Engineer: The target is a DUF1902 domain-containing protein from Bosea.

Target sequence: MRIVKFEVFRDDDAGVWWASSTTDAGIVTEADTIEALRERLKLLVPDFLETEEELRIDMEVHVSDIVQAA

Starting binder: SKKEMIVAYLKALLRKFKEKIPDDYYKEIRSSLDNFDESEDLDVDEDGDDLIITFGDGKEFTIKGLRKDMGDKFDKIIKFIKKLQ

This is the structural model for those sequences.
């Protein structure tokens, strides 16, 4: 089983989540929600790698918020 | 759709290399991708080390030196994008 790892980031200005692989450079995408991103990666990753083997997609989400106390 | 996939791919690719693209140029390319309609043509090709994005209205953008940043993965990226077209 091949493991493909991603870092996931939020772009608040664009209103999207985007993913970039740390194990397989060049695999990137974005989507409006993390759920849509997961579905897009499931289609994109096997196609990019040109493989039919079983894959595990690991996602590490990086997000920070600044909160102003009232 | 395949065109939604390629647009999302290109947007994310541009974001990954944003620091190497002049800010005004990055915003212009991203705006053109954001406004892209699936009824329009979108072409992606290479010119040496550069990635060329051409829209159906004739707008053309160049991401210079992407091959130098990606090494051997550049050809795989081009192959993948052309497969989606």
């Amino acid at each position: 089983m091949r493991i493909v790892k991603f870092e996931v980031f939020r772009d608040d200005d664009a209103g999207v989540w985007w993913a970039s692989s740390t194990t397989d450079a060049g695999i990137v995408t974005e989507a409006d929600t993390i759920e849509a991103l997961r579905e897009r990666l499931k289609l994109l990753v096997p196609d990019f790698l040109e493989t039919e083997e079983e894959l595990r997609i690991d996602m590490e989400v990086h997000v920070s918020d600044i909160v102003q106390a009232a | 759709s395949k065109k939604e996939m390629i647009v999302a791919y290109l947007k994310a690719l541009l974001r990954k290399f944003k620091e190497k693209i002049p800010d005004d140029y990055y915003k212009e390319i991203r705006s053109s991708l954001d406004n892209f309609d699936e009824s329009e043509d979108l072409d992606v090709d290479e010119d040496g080390d550069d990635l060329i994005i051409t829209f159906g209205d004739g707008k053309e953008f160049t991401i210079k030196g992407l091959r130098k940043d990606m090494g051997d993965k550049f050809d795989k990226i081009i192959k993948f994008i052309k497969k989606l077209q």

Analyst: Binding has not been measured, so every structure and outcome here is a computed prediction.

Engineer: Suppose p.Ala8Ile, p.Tyr9Val and p.Phe80Leu go into the binder. What happens to its binding?

Analyst: It is predicted to weaken greatly. In the starting design, Ala8 and Tyr9 in helix 1 and Phe80 in helix 4 cover target Gly26, Val28, Arg40, Leu44, Asp47 and Phe48. The variant cannot be placed reliably, so lost aromatic packing and crowding at position 8 are only possible causes. The start remains the template, the best design so far.

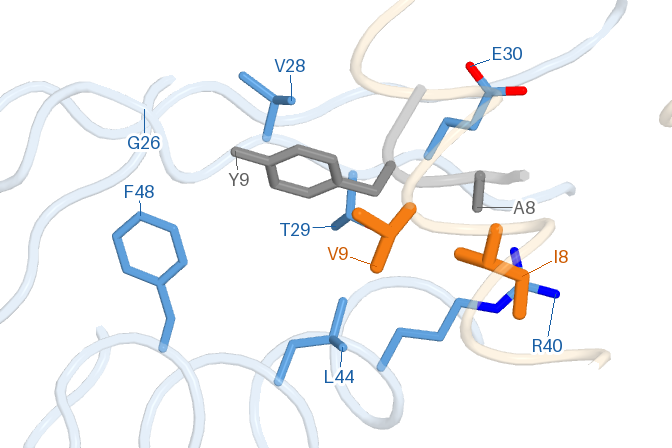
Swaps p.Tyr9Val and p.Ala8Ile, with old side chains gray, new ones orange, and target residues including Val28, Arg40 and Phe48 blue. In every panel, a dashed line is a polar contact in that particular model; the text follows the consensus of the predictions, so the two can differ.

Engineer: How does a variant with p.Ala8Glu, p.Ala12Pro and p.Arg15Ser compare with the template?

Analyst: It is expected to bind more weakly. Ser15 hydrogen-bonds to target Asp11 but lacks arginine's salt bridges to Asp11 and Glu30. Binder Glu8 and Met5 lose touch with target Arg40, and the binder shifts. Pro12 still meets target Val28 and Thr29, though proline may strain helix 1.

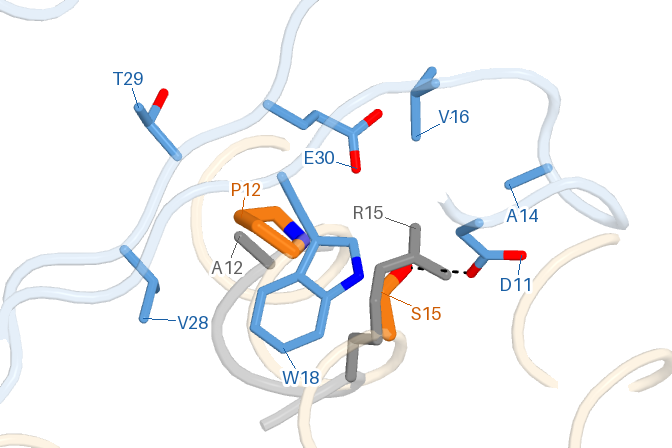
Swaps p.Arg15Ser and p.Ala12Pro near target Asp11, Trp18, Val28 and Glu30.

Engineer: Consider p.Met70Phe, p.Lys73Arg and p.Lys76Phe. Do they raise, lower or preserve binding?

Analyst: They preserve predicted binding. Phe70 in helix 3 settles against target loop residues Ala25 and Gly26, where methionine only grazes Gly26. In helix 4, Arg73 trades packing on target Ala25 for a backbone hydrogen bond, while Phe76 loses most of lysine's contact with target Phe48. Gains and losses may cancel, and the template stays.

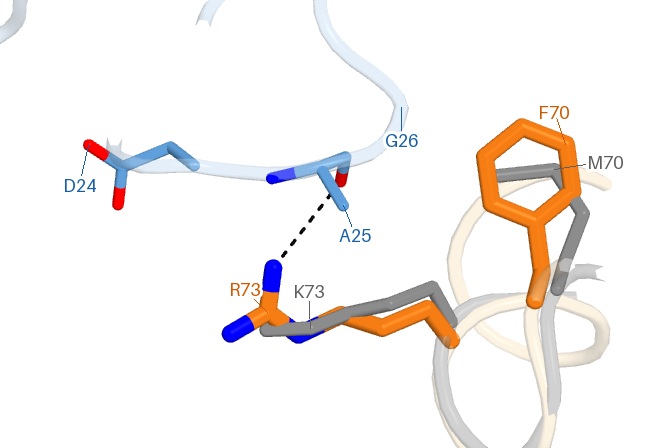
Swaps p.Lys73Arg and p.Met70Phe beside target Asp24, Ala25 and Gly26.

Engineer: Would p.Lys16Glu make the binder better?

Analyst: Probably not; it looks unchanged in the prediction. Both lysine and glutamate hydrogen-bond from helix 1 to target Ser20. A neutral hydroxyl can partner either, which may explain why reversing the charge is tolerated.

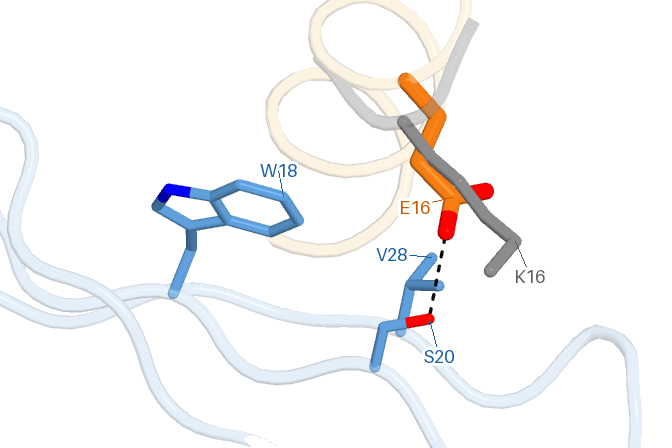
Swap p.Lys16Glu with target Trp18, Ser20 and Val28.

Engineer: Is p.Lys76Leu an upgrade or a downgrade?

Analyst: Neither; a predicted sideways move. Lysine lies against target Phe48, whereas the shorter leucine hardly reaches it, suggesting this contact contributes little.

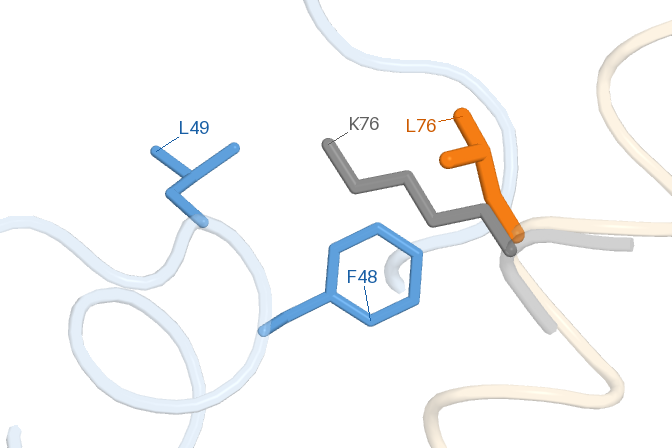
Swap p.Lys76Leu beside target Phe48 and Leu49.

Engineer: Suppose p.Ile77Met is introduced. What happens?

Analyst: Little change is expected. Isoleucine in helix 4 rests on target Gly26, while methionine only brushes target Phe48. Elsewhere, binder Lys16 gains contact with target Trp18, perhaps compensating.

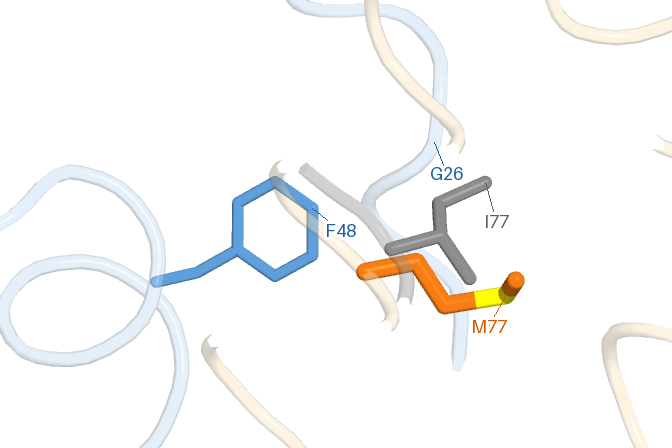
Swap p.Ile77Met with target Gly26 and Phe48.

Engineer: Describe how the variant with p.Met70Tyr and p.Phe80Tyr binds.

Analyst: It is predicted to bind more tightly and becomes the template. Tyr70 covers target Ala25 and Gly26, a loop methionine scarcely reaches, and Tyr80 keeps phenylalanine's contacts with target Leu44, Asp47 and Phe48. Binder Ile77 also gains target Phe48. Fuller packing may explain the gain, but neither swap can be credited alone.

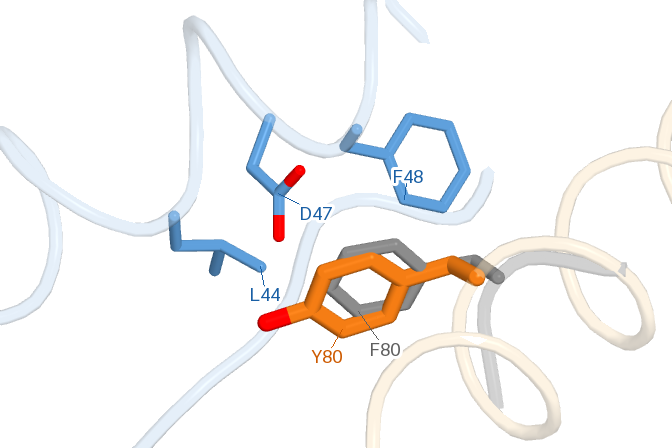
Swap p.Phe80Tyr against target Leu44, Asp47 and Phe48.

Engineer: Consider p.Tyr9Phe, p.Phe17Met and p.Lys73Ala. Do they raise, lower or preserve binding?

Analyst: They raise predicted binding, and all three carry forward. Binder Phe9 gives up the hydrogen bond to the target's Gly26 backbone but adds Leu44 to its contacts with Val28 and Phe48, a greasy patch that plausibly suits a plain ring. Ala73 sits against target Ala25, which lysine only skims. Position 17 has no lasting target contact either way, and each swap's share is unknown.

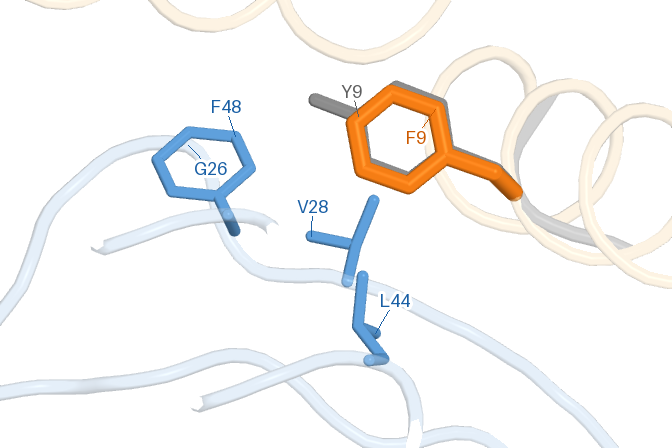
Swap p.Tyr9Phe among target Gly26, Val28, Leu44 and Phe48.

Engineer: Would p.Asp57Asn improve the binder?

Analyst: Probably not; modelled binding is about the same. Neither side chain engages the target from this binder loop, so removing the charge seems to matter little.

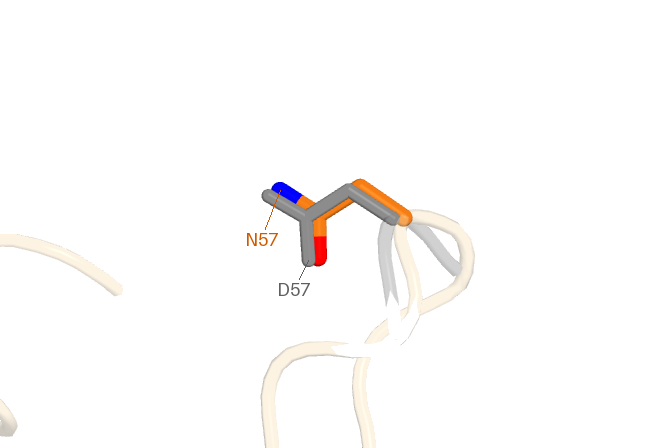
Swap p.Asp57Asn, with no target residue close enough to draw.

Engineer: Are p.Ala12Asn, p.Arg15Tyr and p.Lys16Asn together an upgrade or a downgrade?

Analyst: A large predicted downgrade. Tyr15 loses the salt bridges to target Asp11 and Glu30 and the packing on target Trp18. Asn16 lets go of target Trp18 and Ser20, and Asn12 puts a polar amide against target Val28, where alanine offers a methyl. Helix 1 seems to lose much of its hold on the target's strands.

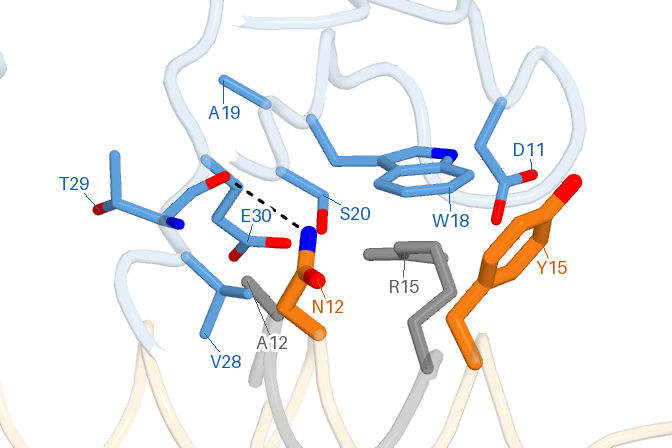
Swaps p.Ala12Asn and p.Arg15Tyr near target Asp11, Trp18, Val28 and Glu30.

Engineer: Suppose the binder takes p.Arg15Trp and p.Lys83Tyr. What happens?

Analyst: Probably little change, by the prediction. Trp15 gives up arginine's salt bridges but lies against the target's Phe9 and Trp18. In helix 4, Tyr83 replaces salt bridges to target Asp47 and Glu50 with packing and a hydrogen bond to Asp47. The new contacts may offset the lost charge pairs.

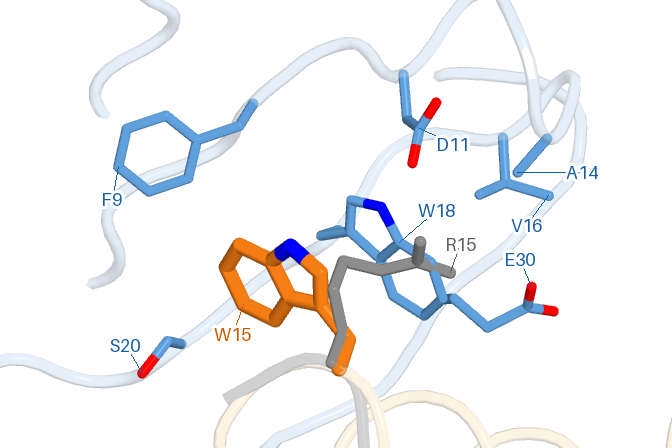
Swap p.Arg15Trp with target Phe9, Asp11, Trp18 and Glu30.

Engineer: How does a variant with p.Arg15His, p.Tyr80Trp and p.Lys83His compare?

Analyst: It is expected to bind much as the template does. His15 hydrogen-bonds to target Asp11 and Glu30 and stays against Trp18. Trp80 keeps tyrosine's packing, and both it and His83 hydrogen-bond to target Asp47. Hydrogen bonds apparently can stand in for the salt bridges here.

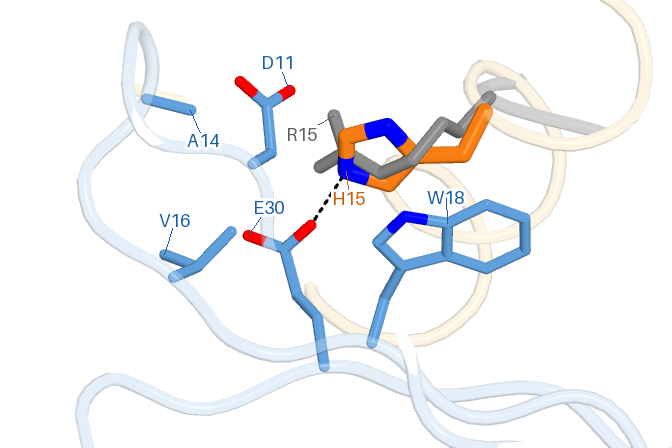
Swap p.Arg15His beside target Asp11, Trp18 and Glu30.

Engineer: Consider p.Ala8Leu, p.Lys11Thr and p.Ala12Leu. Is binding raised, lowered or preserved?

Analyst: Predicted binding is sharply lowered. In the template, Ala8 meets target Arg40, Lys11 meets target Glu30, and Ala12 meets target Val28 and Thr29. No dependable bound arrangement emerges for the variant. The leucines may be too bulky where helix 1 lies close to the target, though threonine could also contribute.

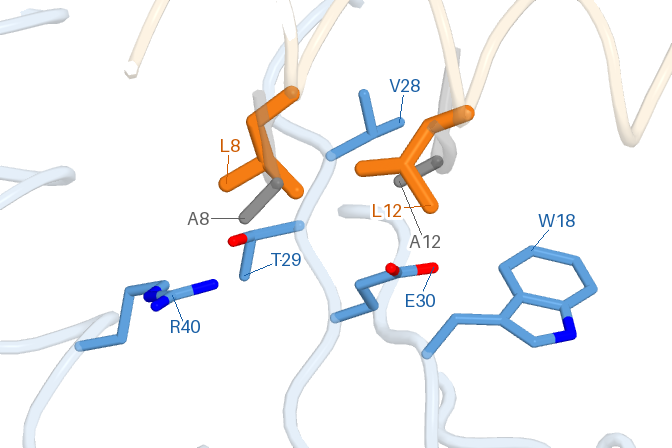
Swaps p.Ala12Leu and p.Ala8Leu near target Val28, Thr29, Glu30 and Arg40.

Engineer: Would p.Met5Leu, p.Ile77Phe and p.Leu84Met make the binder better?

Analyst: Probably not; the prediction looks far worse. Met5 reaches from helix 1 to target Arg40, Leu43 and Leu44, whereas the shorter, branched leucine keeps only Arg40. Phe77 loses target Gly26 and most contact with Phe48, and Met84 loses a faint touch on target Asp47. Thinner hydrophobic packing is a likely cause.

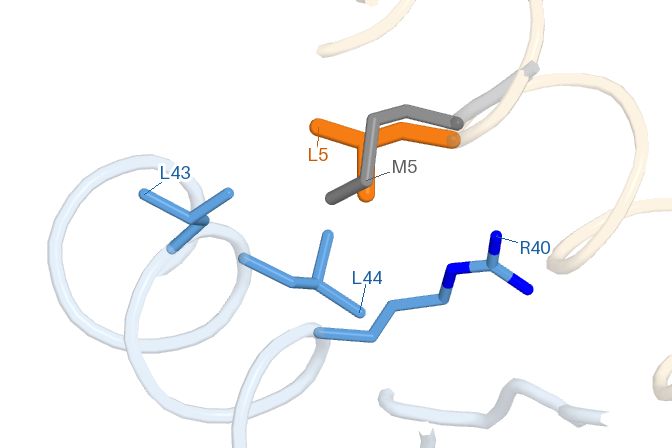
Swap p.Met5Leu with target Arg40, Leu43 and Leu44.

Engineer: Is p.Met5Phe with p.Ala8Gly an upgrade or a downgrade?

Analyst: A downgrade, as modelled. Phe5 keeps methionine's partners, but Gly8 only grazes target Arg40, and binder Phe9 loses target Leu44. A new salt bridge from binder Glu4 to target Arg40 apparently does not compensate. Glycine removes a packing methyl and may loosen the helix, though either swap could be responsible.

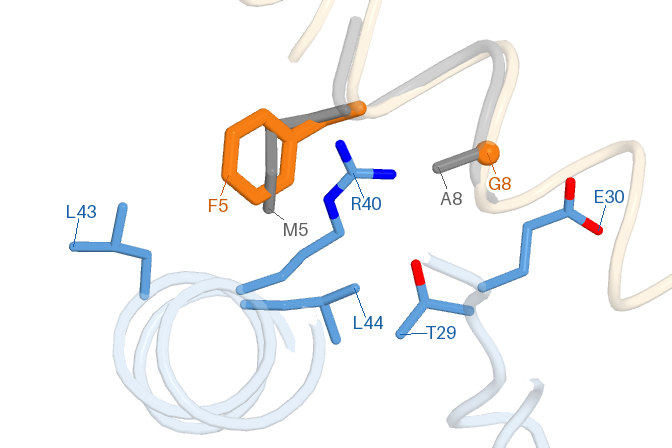
Swaps p.Met5Phe and p.Ala8Gly near target Arg40, Leu43 and Leu44.

Engineer: Suppose p.Asp69Phe is introduced. What happens to binding?

Analyst: It is predicted to improve, and the swap joins the template. Neither residue at this helix 3 position holds a contact with the target, while binder Phe9 loses target Leu44 and binder Lys16 loses target Trp18. The contacts do not explain the gain.

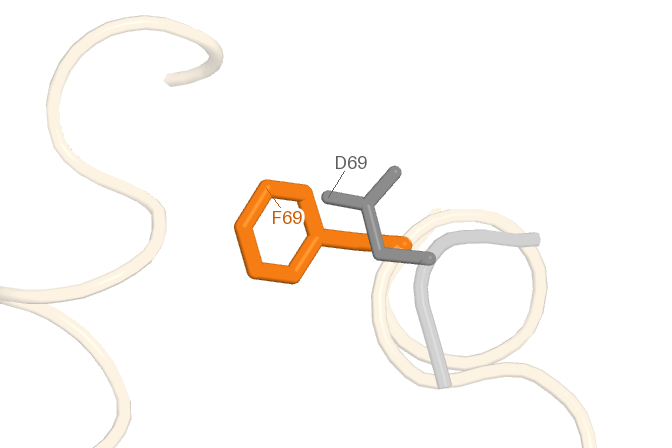
Swap p.Asp69Phe, with no target residue near enough to show.

Engineer: Describe how the p.Tyr80Met variant binds.

Analyst: Its computed binding roughly matches the template's, so Tyr80 stays. Methionine covers the same target Leu44, Asp47 and Phe48, suggesting that a flexible hydrophobic chain can do the ring's job.

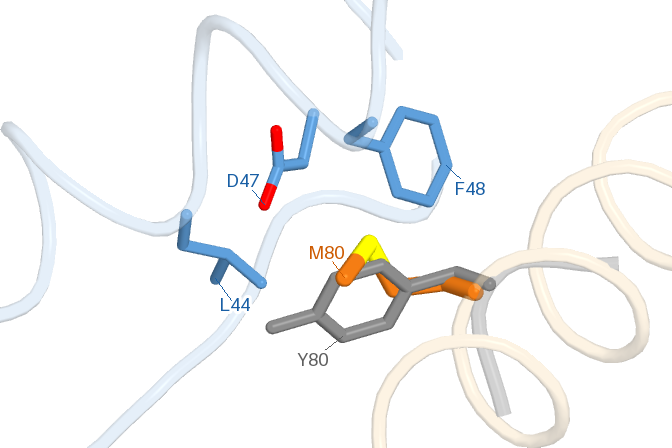
Swap p.Tyr80Met against target Leu44, Asp47 and Phe48.

Engineer: Which design is best overall?

Analyst: The one carrying p.Tyr9Phe, p.Phe17Met, p.Asp69Phe, p.Met70Tyr, p.Lys73Ala and p.Phe80Tyr. It is predicted to be far better than the start, with a confidently modelled interface.

Final binder: SKKEMIVAFLKALLRKMKEKIPDDYYKEIRSSLDNFDESEDLDVDEDGDDLIITFGDGKEFTIKGLRKFYGDAFDKIIKYIKKLQ

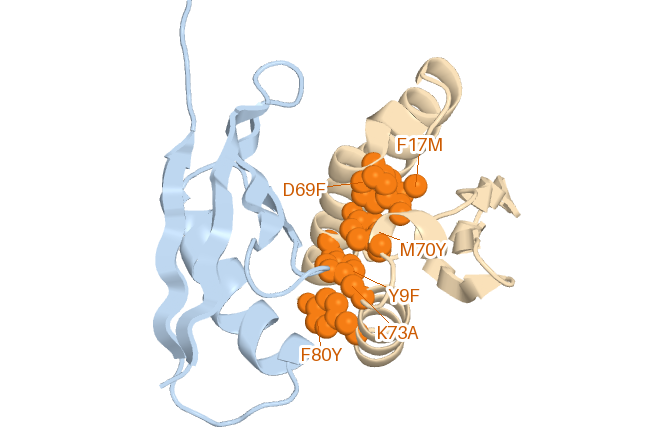
The whole final complex, with the target pale blue, the binder pale orange, and side chains that differ from the start as orange spheres.

Engineer: What does this target want from a binder?

Analyst: The predictions favor hydrophobic cover from helices 1 and 4 over target Val28, Leu43, Leu44 and Phe48. Binder Met5, Phe9, Leu13 and Ile77 supply it, along with a large side chain at 80, where tyrosine and methionine do similarly. Binder Tyr70 and Ala73 meet the target's Ala25 and Gly26 loop, and Phe69 helps for reasons that remain unclear.

Around that patch, they favor a residue at binder 15 that lies on target Trp18 and either pairs with Asp11 and Glu30 or adds aromatic packing. Binder 16 and 83 suit side chains that can hydrogen-bond to target Ser20 and Asp47, respectively, and positive charge appears optional at both.

They also favor keeping alanine at binder 8 and 12. Every variant altering either fares worse, as does every variant replacing Met5, although these always carry other swaps too. The changes to be wary of are bulk, polarity or helix-breaking residues at those alanines, and thinning the hydrophobic contacts at 5, 9, 77 and 80, especially several at once.